The target is intestinal fatty acid-binding protein, a small lipid carrier of the gut lining. The site spanned one of its helices and a neighbouring pair of strands joined by a short loop, and the binder was a helical minibinder of 82 residues.

Target sequence: MAFNGTWKIEKNENYEKFMEAMGVNVMKRKLGAHDNLKLTIQQDGNKFLVKESSNFRTIDIEFTLGVSFEYSLADGTELSGSWNLEGNKLVGTFTRKDNGKVLTAYREIVGSELIQTYVYEGVEAKRIFKKE

Starting binder: SPLERRLARVFREFLRVVERAAREFTRRSGLEVPEELWRLLEKMARGYVRVVKAEGFSEEEVEQLKAIFFDAAMDELRRDAQ

Predicted structure:
Amino acid sequence: MAFNGTWKIEKNENYEKFMEAMGVNVMKRKLGAHDNLKLTIQQDGNKFLVKESSNFRTIDIEFTLGVSFEYSLADGTELSGSWNLEGNKLVGTFTRKDNGKVLTAYREIVGSELIQTYVYEGVEAKRIFKKE
Amino acid sequence: SPLERRLARVFREFLRVVERAAREFTRRSGLEVPEELWRLLEKMARGYVRVVKAEGFSEEEVEQLKAIFFDAAMDELRRDAQ
């Protein structure tokens, strides 16, 4: 399964601007920009187990494609939504519980990199991971 | 060097935040903090110090980070201890 493995953050693109659009305060944006995030992904059919480990938290997330679940972003924003596979790309659609607005996320493998894209209110960010 | 001494002091301040969070968690829950969670919180504290070094935060900004860290430590304790 192409997503399986441990992926370590290498580069952020526009991530602080994205966090600003999400309403994250400046101190938390600076922390987030230096979070040293690792993703450990295990896929079994439609079920995913994702461990998110950073300098600031460690969480385990389990989801099934197409099945809604709840997720708290590192700044405390509560989301509800689901991931689906569209070809070789994970497409996530999440609604913020505090205001009803939509955060879209993508995960795809390009060469040896996992590229995670976030889109919120017209602001796009990328987090680029290399396989460990 | 003066910078190394400052960062060591800041690290000790973050470790005191860990101790405060652990005491509050035990007070609320009656549970002792497992050794593994102590190590995780110490790792988190080192992460905050690296950001202080990278951003050159003032003493007032460090105080704000300590408050943010306390909340993050409490979240980890609630999530991972039970």

Every structure and binding outcome here was computed, and none was measured. Each design was made from, and compared with, the best one so far, called the template.

## Design 1: Glu55Asp and Leu65Arg

The binder bearing Glu55Asp and Leu65Arg was predicted to engage the target far less tightly than the template, with no reliable placement. Glu55, on binder helix 2, had hydrogen-bonded to target His34, while Leu65, on helix 3, had rested against target Met27 and Leu31. A shorter reach or a charge on that greasy patch could each have been responsible.

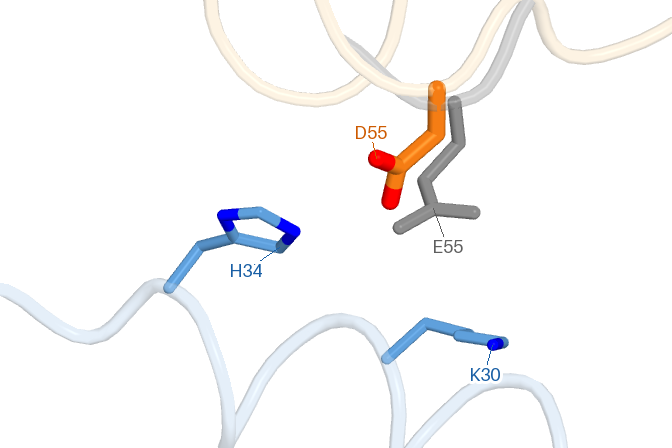
Glu55Asp laid onto the template's pose, with the old side chain gray, the new one orange, and target Lys30 and His34 blue. These views use one predicted model apiece and draw its polar contacts as dashes; some don't hold up in repeat predictions, and the text doesn't count them.

## Design 2: Val51Leu and Ala72Val

With Val51Leu and Ala72Val, the binder was expected to bind far less avidly, and its position became uncertain. Val51, on helix 2, had nestled against target Leu31 and His34, whereas Ala72, on helix 3, had no consistent contact. Both substitutions added bulk, so crowding was a plausible cause.

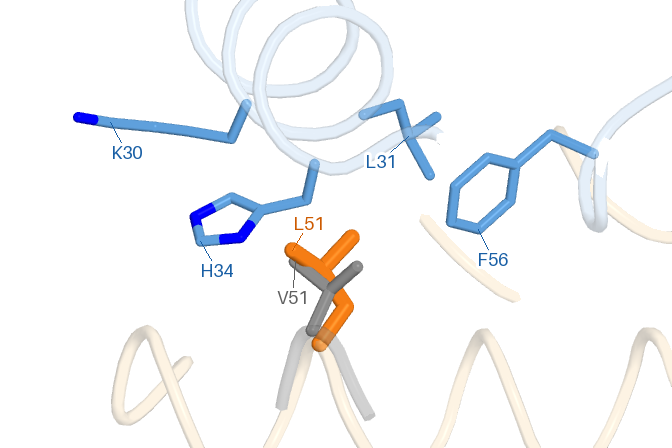
Val51Leu beside target Lys30, Leu31, His34 and Phe56.

## Design 3: Phe11Tyr

Engineering in Phe11Tyr gave the target an essentially unchanged partner in the predictions. Neither ring made lasting contact with the target from this helix 1 position, which probably explained why the added hydroxyl mattered little. The template kept Phe11.

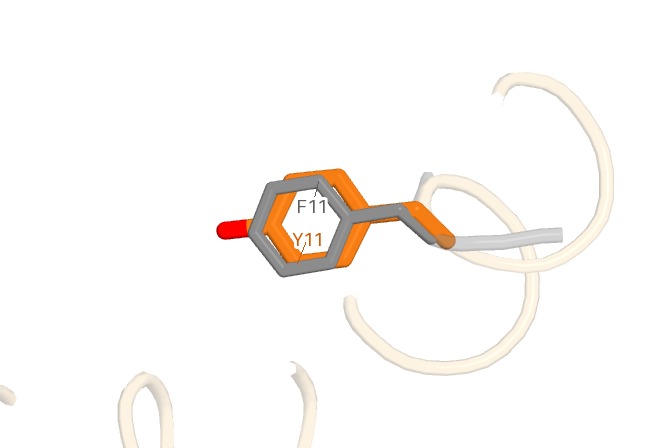
Phe11Tyr, with no target residue near enough to draw.

## Design 4: Leu40Phe

The binder bearing Leu40Phe was predicted to engage the target more tightly than the template. Leu40, on helix 2, had only grazed target Thr58, while phenylalanine lay against target Arg57. An aromatic face can pair well with arginine's long, flat-ended side chain, which may have supplied the gain. This became the template.

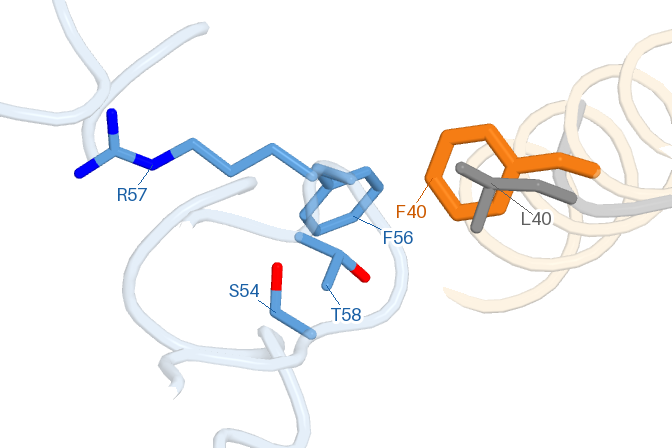
Leu40Phe near target Ser54, Phe56, Arg57 and Thr58.

## Design 5: Glu55Tyr and Phe57Val

With Glu55Tyr and Phe57Val, the binder was expected to bind much as before. Tyrosine gave up a salt bridge to target Lys30 and a hydrogen bond to His34, but still touched both, and replaced a like-charge approach to target Glu16 with a hydrogen bond. In the binder's loop, Val57 kept target Met27 but lost Lys30. Gains and losses may have cancelled, and neither substitution was kept.

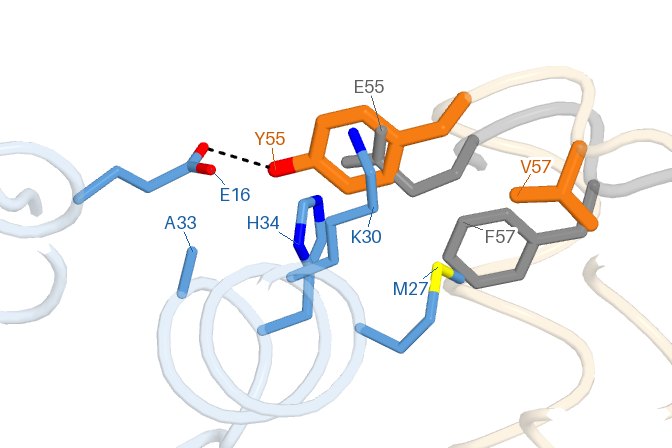
Glu55Tyr and Phe57Val among target Glu16, Met27, Lys30, Ala33 and His34.

## Design 6: Glu55Gln

Introducing Glu55Gln made the binder a far looser predicted partner, without a dependable bound arrangement. Glutamine has glutamate's size but no charge, so it could not preserve the salt bridge to target Lys30. Charge alone seemed an incomplete explanation, since tyrosine had been tolerated alongside Phe57Val. Perhaps its ring compensated in a way the amide could not.

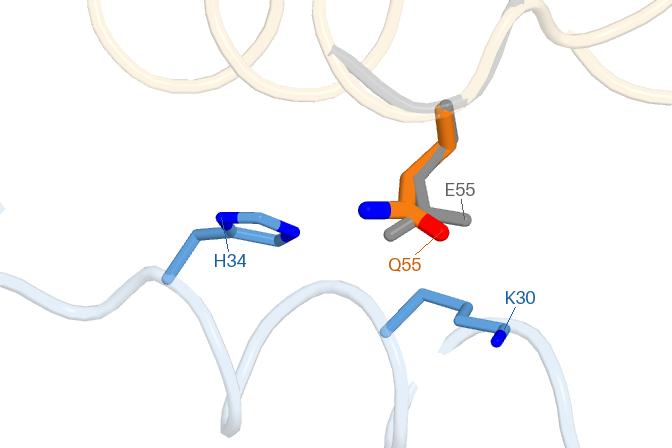
Glu55Gln laid onto the template's pose beside target Lys30 and His34.

## Design 7: Tyr48Phe and Glu76Gln

The binder bearing Tyr48Phe and Glu76Gln engaged the target more tightly than the template in the modelling. On helix 2, Phe48 met target Leu31 and Phe56 as tyrosine had, but without a hydroxyl to accommodate near those nonpolar groups. On helix 3, Gln76 hydrogen-bonded to the backbone of target Thr58, where glutamate had only skimmed the surface. Either could have helped, and both were carried forward.

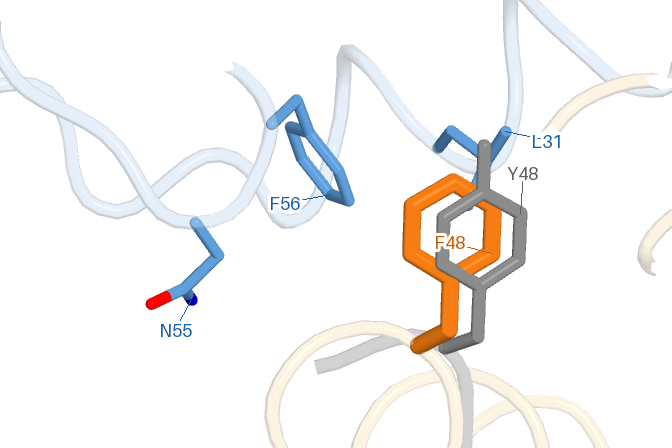
Tyr48Phe beside target Leu31, Asn55 and Phe56.

## Design 8: Phe14Leu and Phe40Leu

With Phe14Leu and Phe40Leu, the binder was expected to bind more avidly. Position 14, on helix 1, had no persistent target contact either way, and the restored Leu40 touched target Thr58 but gave up Arg57. Elsewhere, binder Met44 reached target Arg57, binder Phe48 reached target Asn55, and binder Glu61 formed a salt bridge with target Lys30.

Since phenylalanine had earlier beaten leucine at position 40, the smaller residue at 14 may have let the helices settle differently, though it was never tested alone. Both substitutions entered the template.

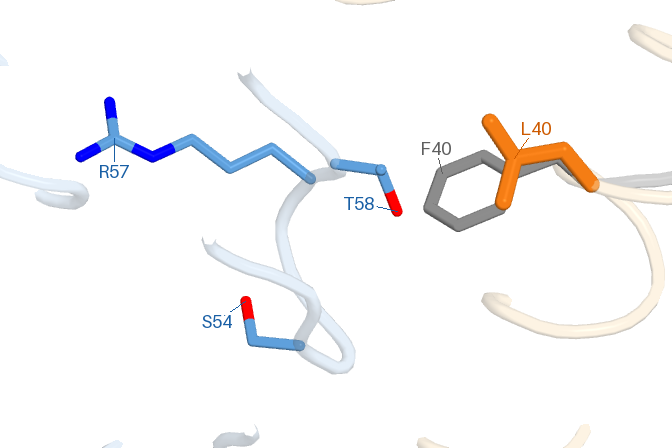
Phe40Leu near target Ser54, Arg57 and Thr58.

## Design 9: Phe57Val and Glu61Asp

Building in Phe57Val and Glu61Asp left the target with a looser predicted partner. Both shorter side chains still reached target Met27, but target Lys30 lost its contact with the ring and its salt bridge from helix 3. Binder Leu65 also slipped off target Leu31. Val57 had been tolerated in design 5, so the cost may have come from Asp61 or the different context.

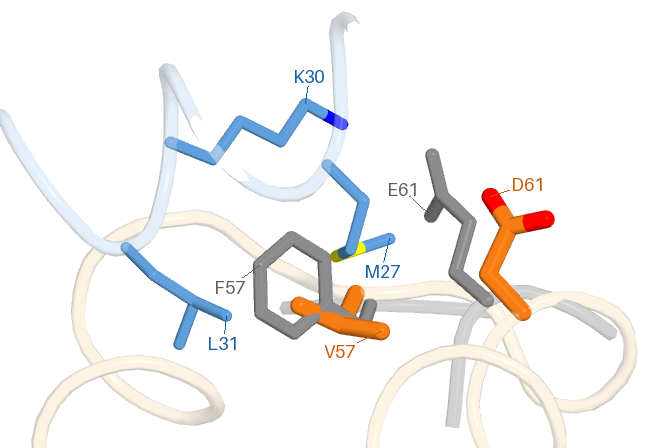
Phe57Val and Glu61Asp beside target Met27, Lys30 and Leu31.

## Design 10: Phe57Glu and Ile68Val

The binder bearing Phe57Glu and Ile68Val was computed to hold the target far less tightly than the template. Glu57 gained a salt bridge to target Lys30 but lost Met27. On helix 3, Val68 retained target Leu31 while losing Met27 and Lys28, and binder Phe48 came away from target Phe56. The new charge pair apparently could not repay the lost nonpolar contact.

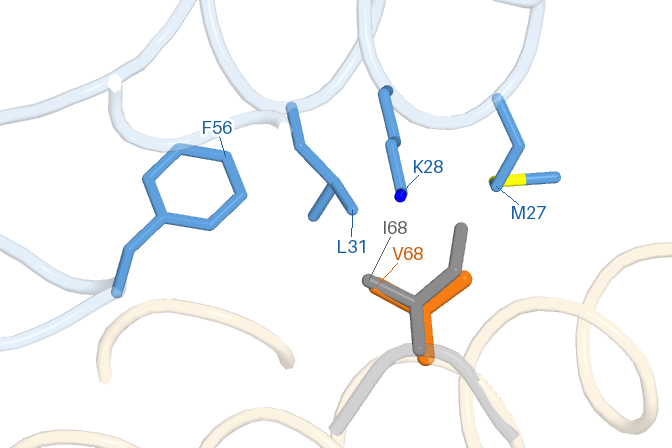
Ile68Val among target Met27, Lys28, Leu31 and Phe56.

## Design 11: Met44Thr and Val51Asn

With Met44Thr and Val51Asn, predicted binding was far less avid, and no trustworthy placement emerged. From helix 2, Met44 had stretched across target Asn55, Phe56 and Arg57, while Val51 had covered target Leu31 and His34. Threonine probably lacked the reach, and asparagine put a polar amide in a nonpolar spot, but their effects could not be separated.

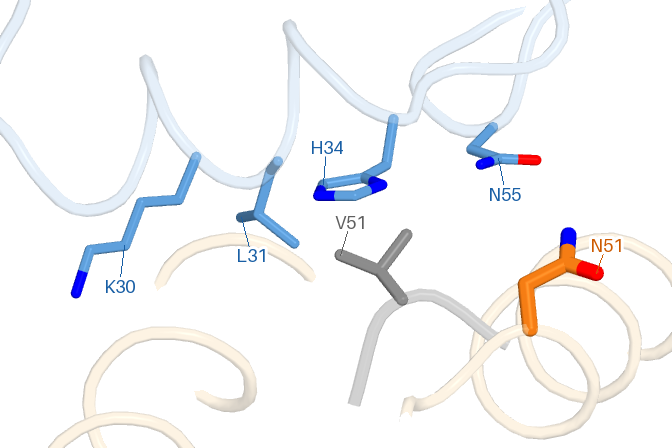
Val51Asn laid onto the template's pose near target Lys30, Leu31, His34 and Asn55.

## Design 12: Phe48Ser

Engineering in Phe48Ser produced a far looser modelled partner. The ring had bridged Leu31 on the target's helix and Asn55 and Phe56 on its loop, whereas serine scarcely reached Phe56. Binder Leu40 and Met44 also lost target Thr58 and Arg57, respectively, suggesting that the ring helped seat much of helix 2.

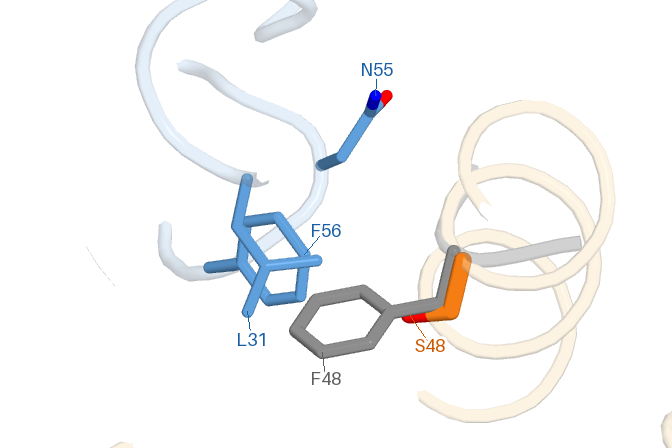
Phe48Ser beside target Leu31, Asn55 and Phe56.

## Design 13: Leu65Gln

The binder bearing Leu65Gln was predicted to engage the target far less tightly than the template. Glutamine still touched target Leu31, so the contacts did not explain the drop. One possibility was the cost of burying an amide without hydrogen-bond partners.

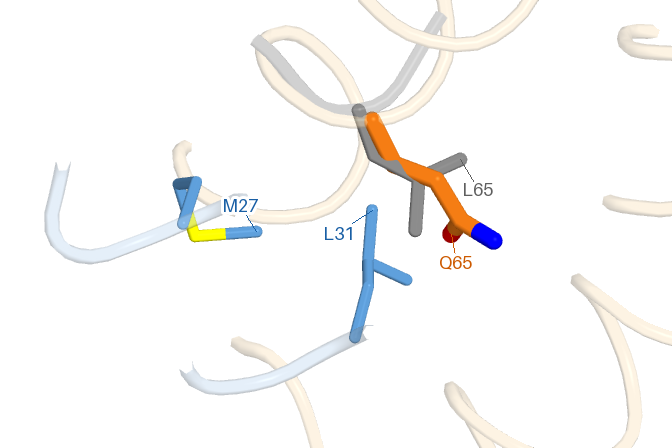
Leu65Gln beside target Met27 and Leu31.

## Design 14: Lys43Arg and Asp80Glu

With Lys43Arg and Asp80Glu, the binder was expected to bind about as before. Lys43, on helix 2, had brushed target Ser53, and Asp80, on helix 3, had brushed target Thr58. Neither replacement held a regular contact. These charge-preserving swaps at the rim probably had little to disturb, and the template stayed.

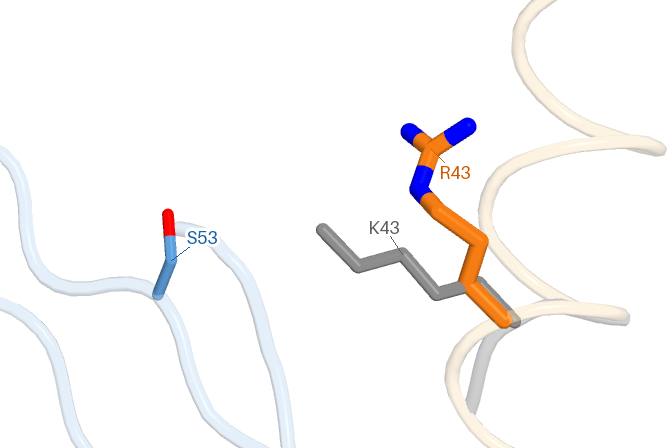
Lys43Arg near target Ser53.

## Design 15: Glu61Asn and Arg79Asp

Introducing Glu61Asn and Arg79Asp gave the target a far looser partner in the predictions. Asn61 stayed against target Met27 but lost the salt bridge to Lys30. Further along helix 3, Arg79 had leaned on target Ile59, which the short aspartate hardly reached. Either loss, or the charge reversal, could have contributed.

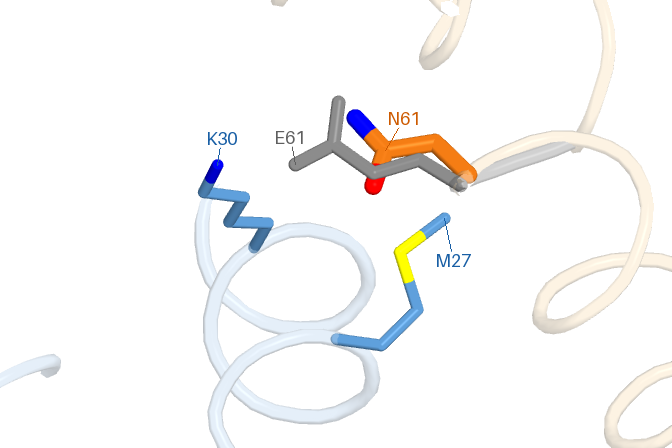
Glu61Asn beside target Met27 and Lys30.

## Design 16: Ala54Asn and Glu61Tyr

The binder bearing Ala54Asn and Glu61Tyr was computed to engage the target far less tightly than the template. On helix 2, Asn54 lost alanine's faint contact with target His34. Tyr61 kept target Met27 but could not form the salt bridge to Lys30, and binder Gln64 came away from Met27. The missing charge pair was a reasonable suspect, although position 61 was never changed alone.

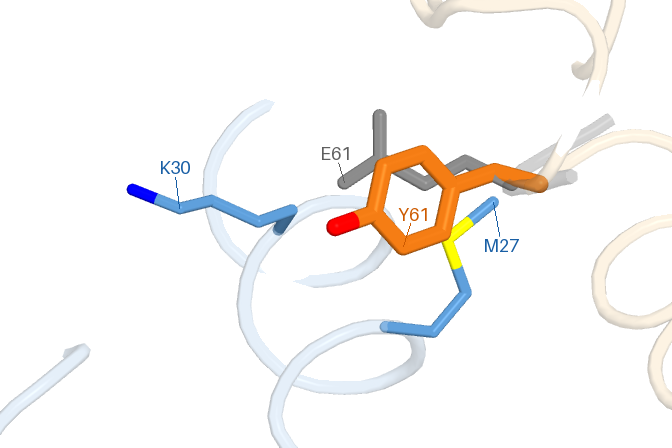
Glu61Tyr beside target Met27 and Lys30.

## The best design and what the target favored

Design 8 was the best overall, with far better predicted binding than the start. It carried Phe14Leu, Tyr48Phe and Glu76Gln, with position 40 back at leucine.

Final binder: SPLERRLARVFRELLRVVERAAREFTRRSGLEVPEELWRLLEKMARGFVRVVKAEGFSEEEVEQLKAIFFDAAMDQLRRDAQ

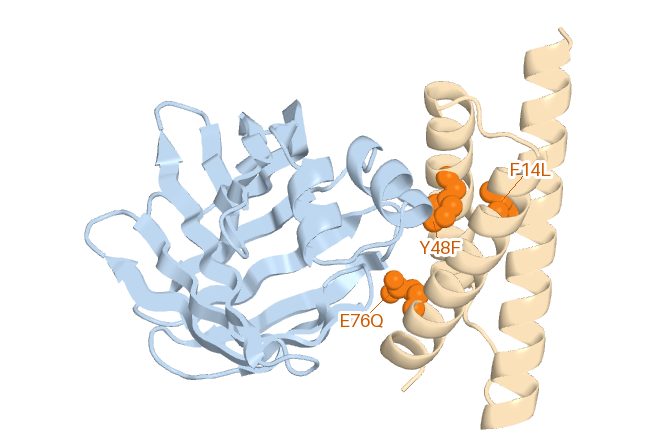
The whole final complex, with the target pale blue, the binder pale orange, and Phe14Leu, Tyr48Phe and Glu76Gln as orange spheres.

The predictions favored a nonpolar centre over target Met27, Leu31 and Phe56. On the binder, that meant an aromatic ring at 48 and leucine at 65, both supported by single substitutions. Paired substitutions also pointed to a long methionine at 44, a compact valine at 51, phenylalanine at 57 and isoleucine at 68. The preferred hydrophobic residue at 40 seemed to depend on the rest of the binder.

Around that centre, the favored design used Glu55 to hydrogen-bond with target His34, Glu61 to pair with target Lys30, Gln76 to reach the backbone of target Thr58, and Arg79 to cover target Ile59. Conservative swaps at binder positions 11, 43 and 80 made little difference. The predictions argued against polar or charged groups in the centre, shortened contact residues, glutamine at 55, and added bulk at 51 and 72 together.